A binder that settles against exposed helices has to satisfy two kinds of chemistry at once. At this site, leucine, isoleucine and valine side chains offer greasy surface to bury, but they lie among glutamates and an arginine, whose charges need either water or a suitable partner. The target is a histidine kinase from Bacillaceae, possibly just one domain of it, and the binder is a nanobody (VHH).

Target sequence: MEIKSILMSSENHNGWKIEDLLEQVIVEVSHKINKIINDPSPQAQLVVRNNLAIIEHLGAAEALQRSSYVVLDAMKPNEGPAGKPRIGK

Starting nanobody: QVQLVESGGGLVQAEGSLRLSCLVSGDVFDAAIMGWYRQAPGKQREFVARIYIFDITNYADSVRGRFTISKDNSKKTLYLQMGSLQPEDTAVYYCRLASDGSYWGQGTQVTVSS

In silico complex, binder last:
Amino acid sequence: MEIKSILMSSENHNGWKIEDLLEQVIVEVSHKINKIINDPSPQAQLVVRNNLAIIEHLGAAEALQRSSYVVLDAMKPNEGPAGKPRIGK
Amino acid sequence: QVQLVESGGGLVQAEGSLRLSCLVSGDVFDAAIMGWYRQAPGKQREFVARIYIFDITNYADSVRGRFTISKDNSKKTLYLQMGSLQPEDTAVYYCRLASDGSYWGQGTQVTVSS
């Protein structure tokens, strides 16, 4: 199976920033948990437990990526000679 | 349509406490990632705290142990309880919600005097 490029890069300007992708996955996993949270079967409850742990790990990964992004952004010059501010969103 | 409205900011003395609130309008509260960010003058916006489903939380090291993020689903409100405040905590604090997009509040000023 071919691995598709999904992350933003110089070769994929429309791709995902890692932190945004992580958040999308977390939201989707959260929706899956909500669909089965009231299923008492041992199989469903194992899946819930694992998905909660997955969310915890993904949240930690998000924090690391955002810490790296702050450092990398600080290494770049301002956005131009006019000194345009970086606009957060 | 998602709207976020912060409140609870103000002037407080060092070592004091303050509770920020963020009221969310919209039907995404349950599964959404919510959090608090802050921006001090001349600095980049920085992460403070995030809360996920079932109250899984993450905090910036600079606030761990002093700040507590929580939410009340019945009131559609996100909270940030800030304790042991220091002048370095002075910033505009922003509420954020991430779901099918990223939504920000307008910010509330917190000023900690020495």

Residues are numbered sequentially along each chain, not by an antibody scheme. Every structure and every change in binding described here is computed from modelled interfaces, and none is measured.

In the starting model, CDR2 supplies much of the contact through Arg50, Tyr52, Ile53, Phe54 and Ile56. CDR1 adds Ala31 and Ile33, and Arg96 in CDR3 pairs with the target's Glu23. Each round mutates the reference, meaning the best design so far, and is judged against it. Mutations always refer to the nanobody.

Round 1 makes two CDR2 mutations, R50K/Y52V, and predicted affinity falls. In the reference, Arg50 forms a salt bridge with the target's Glu62, while Tyr52 lies against target Ile26, Ile55 and Gly59 and hydrogen-bonds to the same glutamate. The mutant cannot be placed reliably. Lysine keeps the charge whereas valine gives up both ring and hydroxyl, which makes valine the likelier cause, but the pair cannot be separated here.

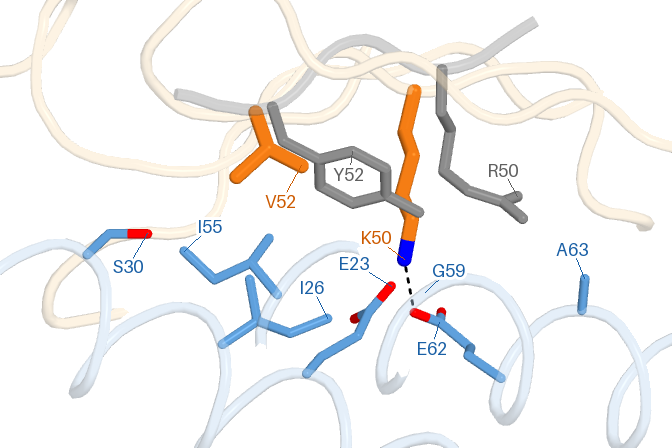
R50K/Y52V, with old side chains in gray, new ones in orange and target residues, including Ile26, Ile55 and Glu62, in blue. Dashes in these pictures mark polar contacts in a single prediction; only those that persist from model to model count as bonds in the text.

Round 2 tries S99G in CDR3, which is predicted to be tolerated. Ser99 only grazes the target's Val27, and glycine does the same. The serine side chain apparently contributes little, and the starting design remains the reference.

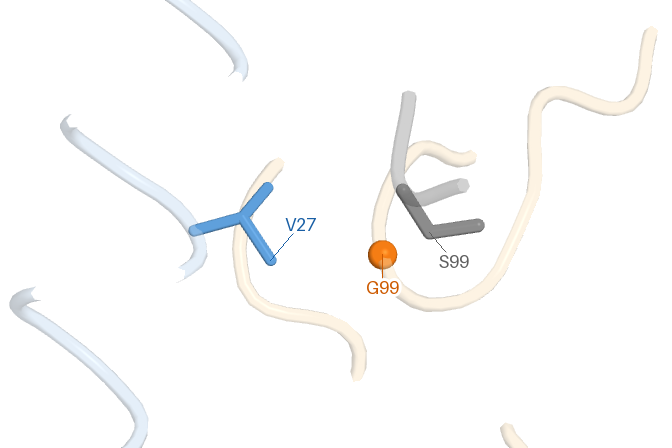
S99G beside target Val27.

In round 3, I56H is expected to hurt badly. The nanobody's Ile56 rests against Leu52, Ile55 and Glu56 of the target, a largely hydrocarbon surface. With histidine there, the model finds no convincing binding mode. A flat, polar ring is probably a poor substitute for a branched aliphatic chain on this patch.

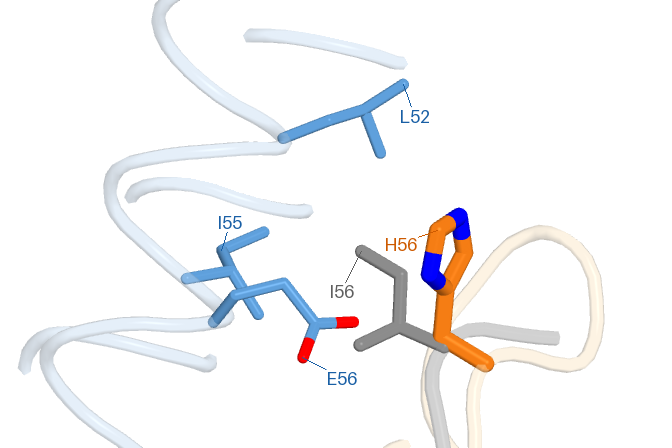
I56H with target Leu52, Ile55 and Glu56.

Round 4 changes the same position with I56P, and predicted affinity drops sharply. No dependable pose emerges. Proline is nonpolar, but its ring folds back onto the backbone, so it may fail to reach the target's Leu52 and Ile55 and may also distort CDR2.

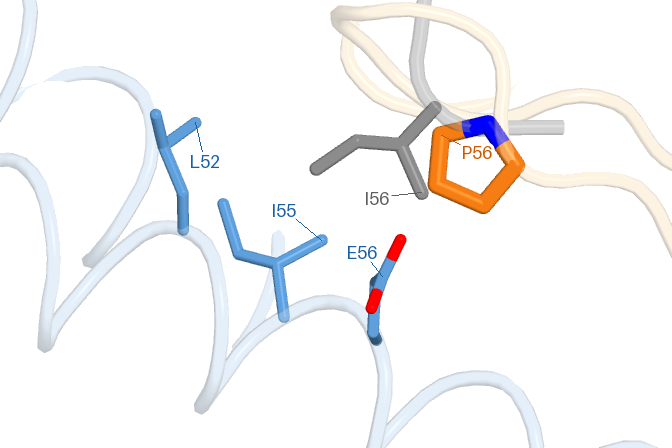
I56P shown against target Leu52, Ile55 and Glu56.

Y52F, in round 5, leaves predicted affinity about where it was. Phenylalanine covers target Ile26, Ile55 and Gly59 just as tyrosine does. The hydrogen bond to Glu62 disappears with the hydroxyl, while the nanobody's Arg50 gains one to the backbone of Gly59. The ring therefore seems to matter more than the hydroxyl, although the new bond may mask a small loss. With no clear gain, Tyr52 stays.

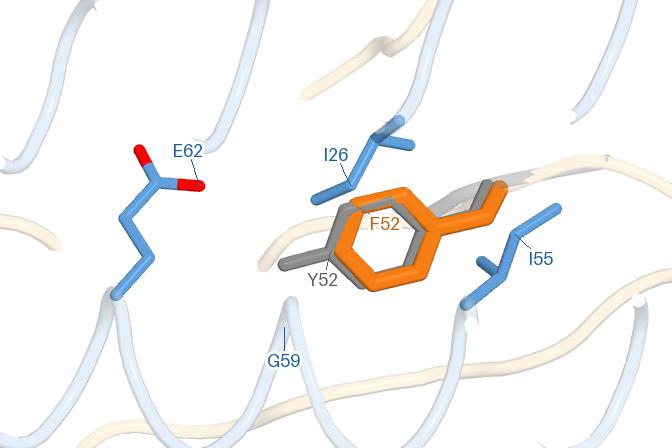
Y52F with target Ile26, Ile55, Gly59 and Glu62.

Round 6 combines I33H/I56R and is predicted to be very damaging. The nanobody's Ile33, in CDR1, normally sits against target Glu23, Ile26 and Val27, so this pair puts polar groups on two separate greasy patches. The complex becomes uncertain. Arginine could in principle pair with the target's Glu56, but there is no sign of a rescue, and neither mutation's share of the harm is known.

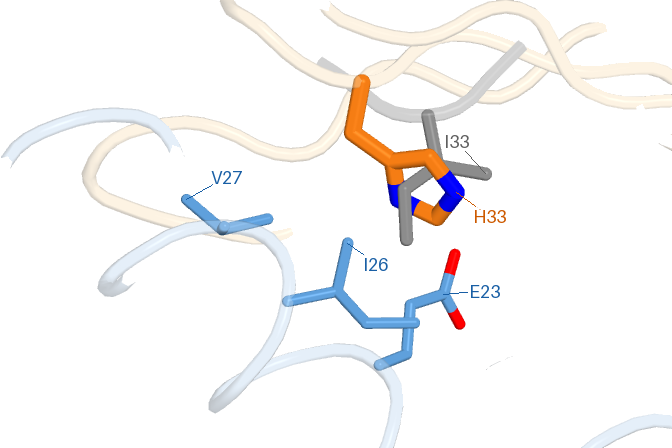
I33H beside target Glu23, Ile26 and Val27.

Round 7 removes a side chain altogether with Y52G, which is expected to hurt. Glycine has nothing to lay across the target's Ile26, Ile55 and Gly59, and the nanobody no longer docks convincingly. Set beside Y52F, this suggests that losing the ring is what costs, perhaps along with extra loop flexibility.

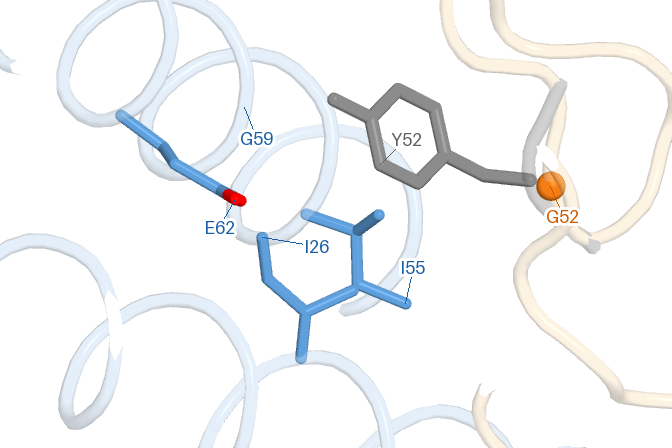
Y52G facing target Ile26, Ile55, Gly59 and Glu62.

With Y52N in round 8, predicted affinity falls. Asparagine can donate a hydrogen bond, as tyrosine does to target Glu62, but it is much shorter and would bring a polar amide to the neighboring isoleucines. The modelled pose is unreliable. Hydrogen-bonding ability alone does not appear to be enough here.

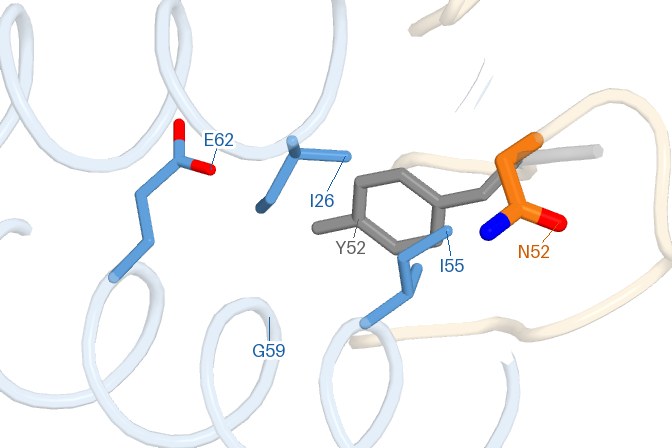
Y52N near target Ile26, Ile55, Gly59 and Glu62.

Round 9 pairs Y52H/I56E, and the predicted loss of affinity is large. Both original residues touch the target's Ile55, and both replacements are more polar. Glutamate would also put a negative charge near target Glu56. Either effect could contribute, but without a trustworthy structure or the single mutants, they cannot be told apart.

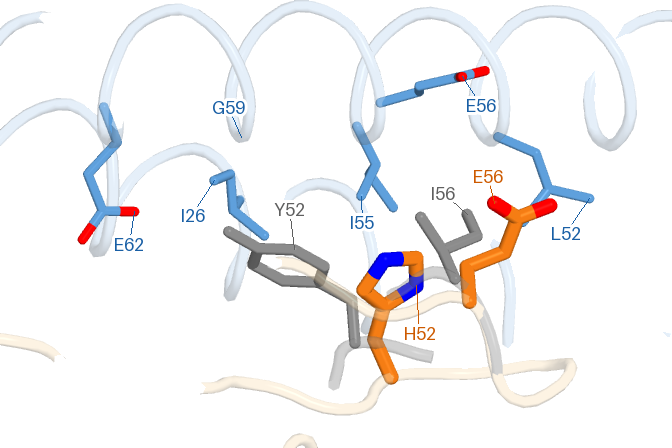
Y52H/I56E with target Ile26, Leu52, Ile55, Glu56, Gly59 and Glu62.

Y52W, in round 10, is predicted to be severely damaging. Tryptophan is aromatic and offers more surface than tyrosine, yet the model cannot settle on a complex. The target's Gly59, lacking a side chain, plausibly leaves room beside Ile26 and Ile55 for a single ring but not a fused pair.

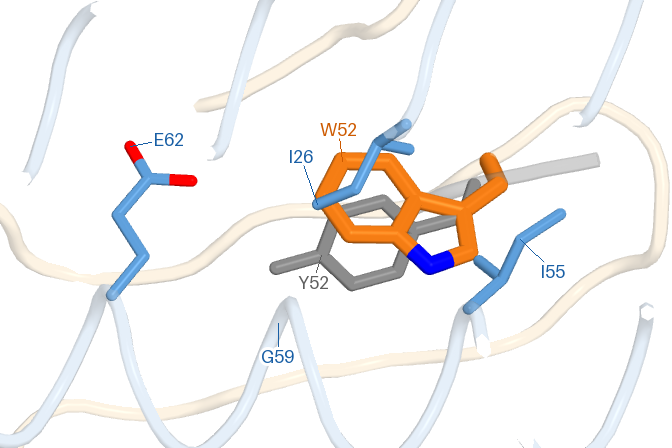
Y52W against target Ile26, Ile55, Gly59 and Glu62.

Round 11 alters adjacent CDR2 residues with I53T/F54P, and predicted affinity falls steeply. In the reference, Ile53 contacts the target's Ser30 and Ile33, and Phe54 contacts its Ile37 and Leu52. The mutant has no well-defined placement. Both mutations shrink the nonpolar surface, and proline may also bend the loop, so the cause remains open.

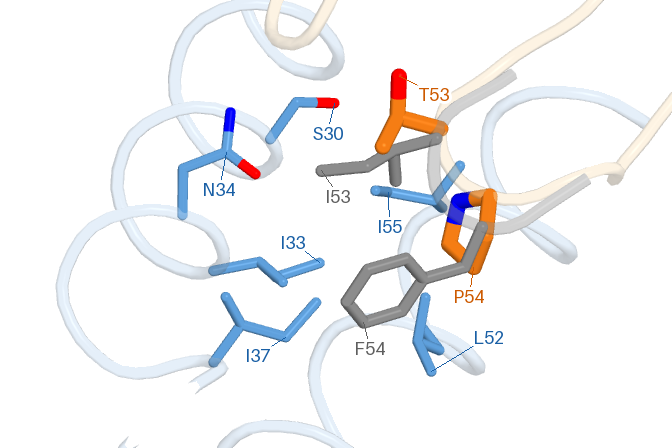
I53T/F54P with target Ser30, Ile33, Ile37 and Leu52.

In round 12, F54P/R96V is expected to hurt a great deal. Besides replacing the ring that meets target Ile37 and Leu52, it removes the charge with which Arg96 binds target Glu23. Again no credible pose results. Proline at 54 is common to this round and the previous one, which makes it a suspect, although it is never tested alone.

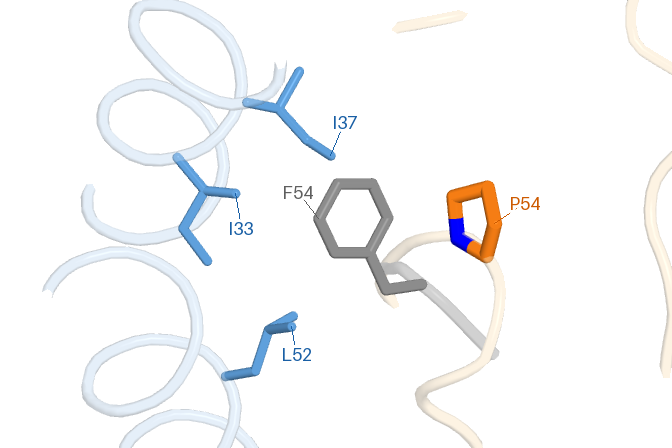
F54P beside target Ile33, Ile37 and Leu52.

Round 13 tests Y52L, which lowers predicted affinity. Leucine still touches the target's Ile26 and Ile55, but loses the contact with Gly59 and the hydrogen bond to Glu62. The effects spread: nanobody Ala31 leaves target His31 and nanobody Ile56 leaves target Ile55, while Ala32 picks up target Val27. Hydrophobicity alone seems insufficient, and a flat ring may be what keeps the surrounding residues seated.

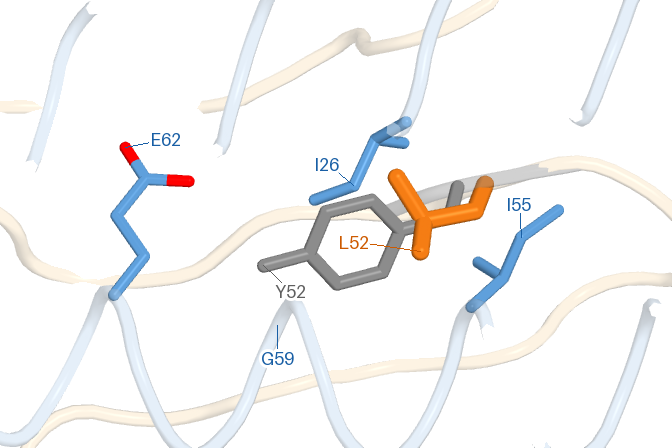
Y52L with target Ile26, Ile55, Gly59 and Glu62.

R96H, the CDR3 mutation of round 14, is predicted to be tolerated, with no clear gain. Arg96 forms a salt bridge with target Glu23 but also lies near the like charge of target Arg66. Histidine merely brushes Glu23, and the framework residue Phe47 gains contact with target Ala63. Lost attraction may be offset by relieved repulsion and the new packing. The reference is still the starting design.

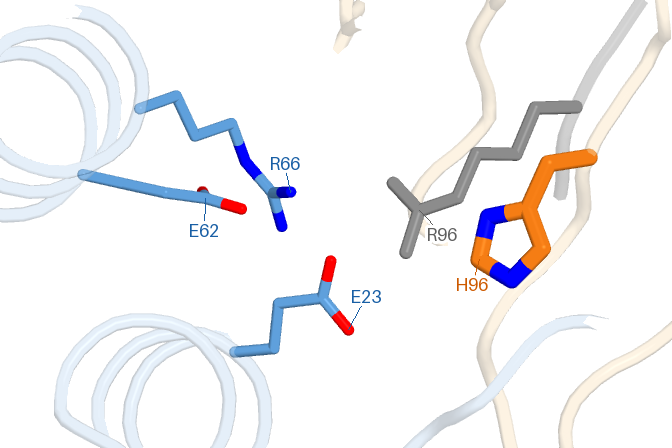
R96H among target Glu23, Glu62 and Arg66.

Round 15 introduces D100Y in CDR3, and predicted affinity rises. Asp100 has no consistent contact with the target, whereas tyrosine lies along its Gln24, Val27, Glu28 and His31. These residues span successive turns of one helix, a surface well suited to a broad ring. Removing a negative charge from the vicinity of Glu28 may help too. This design becomes the reference.

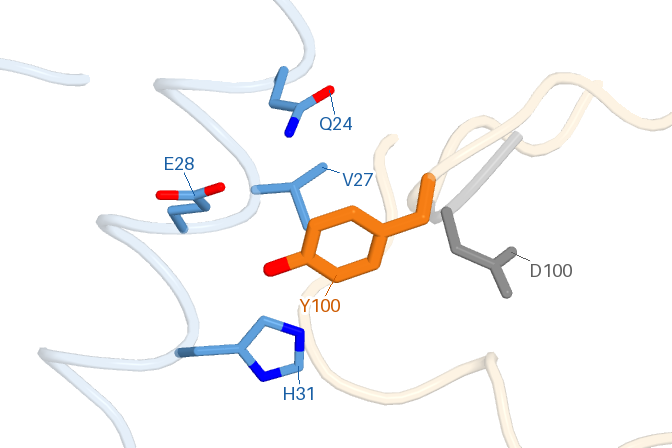
D100Y alongside target Gln24, Val27, Glu28 and His31.

Round 16 adds R50N/F54M to that design, and the pair is predicted to be advantageous. Asn50 replaces the salt bridge to target Glu62 with a hydrogen bond and removes a positive charge close to target Arg66. The framework residue Tyr37 now packs against Arg66 and hydrogen-bonds to it. Met54 keeps contact with target Leu52 but not Ile37.

A reasonable inference is that the smaller, neutral residue at 50 makes room for Arg66 while still satisfying Glu62. Neither mutation is tested alone, however, so the gain belongs to the pair, and both are carried forward.

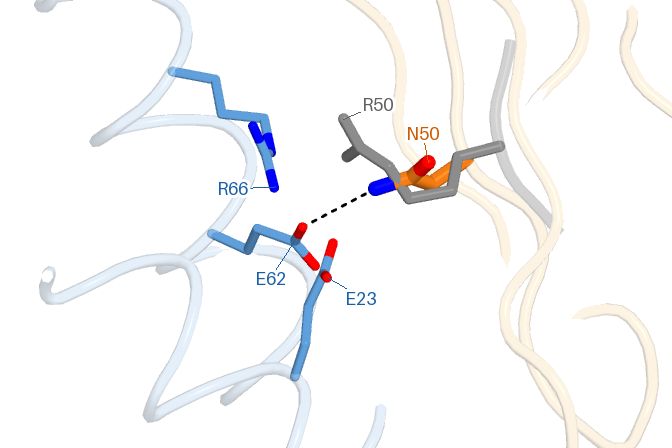
R50N with target Glu23, Glu62 and Arg66.

In round 17, N58T in CDR2 is expected to help. Asn58 touches the target's Ala63, while threonine touches Gly59, one helical turn away. A compact, branched side chain may fit well against the backbone that glycine leaves exposed, but this exchange of contacts does not by itself explain the gain. Thr58 joins the reference.

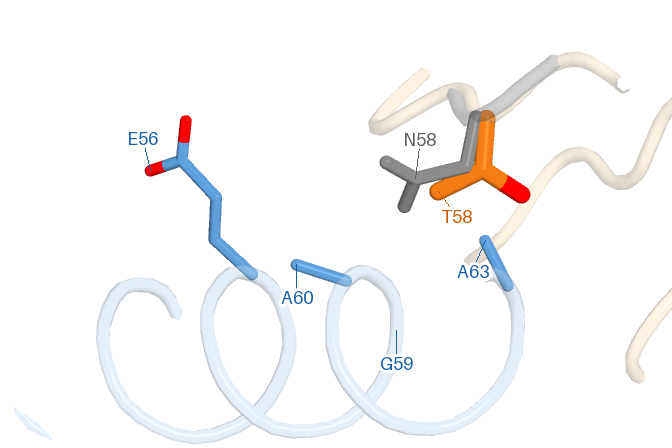
N58T near target Glu56, Gly59, Ala60 and Ala63.

Round 18 applies I56V to the new reference, and predicted affinity falls. Valine, one carbon smaller, retains contact with target Glu56 but no longer reaches Leu52 or Ile55. Elsewhere, nanobody Ala31 loses target His31, while Ala32 gains target Val27 and Tyr100 gains a hydrogen bond to His31. These additions apparently cannot make up for the lost packing, so Ile56 stays.

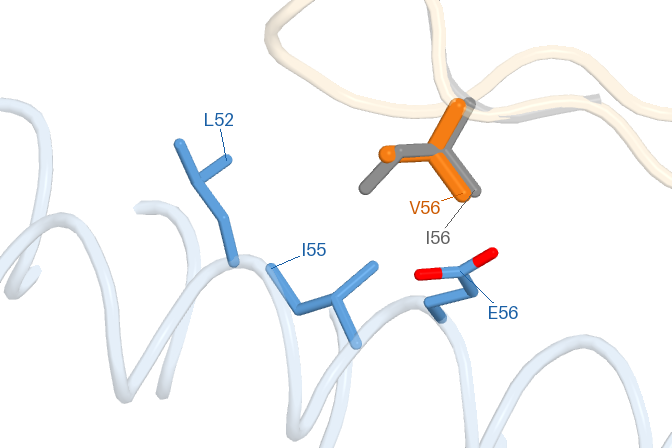
I56V facing target Leu52, Ile55 and Glu56.

The best design is the one from round 17, carrying R50N/F54M/N58T/D100Y. Its interface is modelled with confidence, and its predicted affinity is far above that of the starting nanobody.

Final nanobody: QVQLVESGGGLVQAEGSLRLSCLVSGDVFDAAIMGWYRQAPGKQREFVANIYIMDITTYADSVRGRFTISKDNSKKTLYLQMGSLQPEDTAVYYCRLASYGSYWGQGTQVTVSS

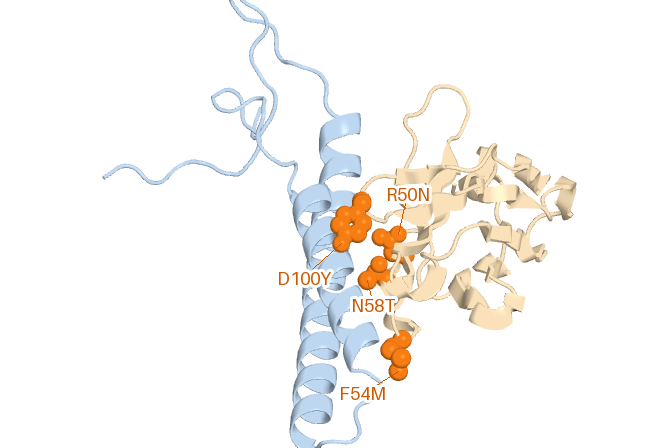
The whole final complex, with the target in pale blue, the nanobody in pale orange and the side chains that differ from the start as orange spheres.

What the predictions favor on this target is closely fitted nonpolar packing, centered on CDR2. Nanobody position 52 needs a single six-membered aromatic ring, tyrosine or phenylalanine, over target Ile26, Ile55 and Gly59. Position 56 does best with isoleucine, which reaches target Leu52 and Ile55. The nanobody's Ile33, Ile53 and Met54 extend this greasy surface, though those positions are changed only in pairs and their requirements are less certain.

Around that core, the predictions favor tyrosine at 100 along the target helix from Gln24 to His31, and threonine at 58 against target Gly59. Neutral Asn50, in combination with Met54, serves target Glu62 while framework Tyr37 and Phe47 meet Arg66. Salt bridges appear negotiable: position 96 accepts histidine as well as arginine, and the best design has no charge at 50.

The predictions argue against small, aliphatic, strongly polar or oversized residues at 52, against shorter or polar residues at 56, and against proline at 56 and probably 54. Any positive charge aimed at the target's Glu23 or Glu62 should be weighed against its closeness to Arg66.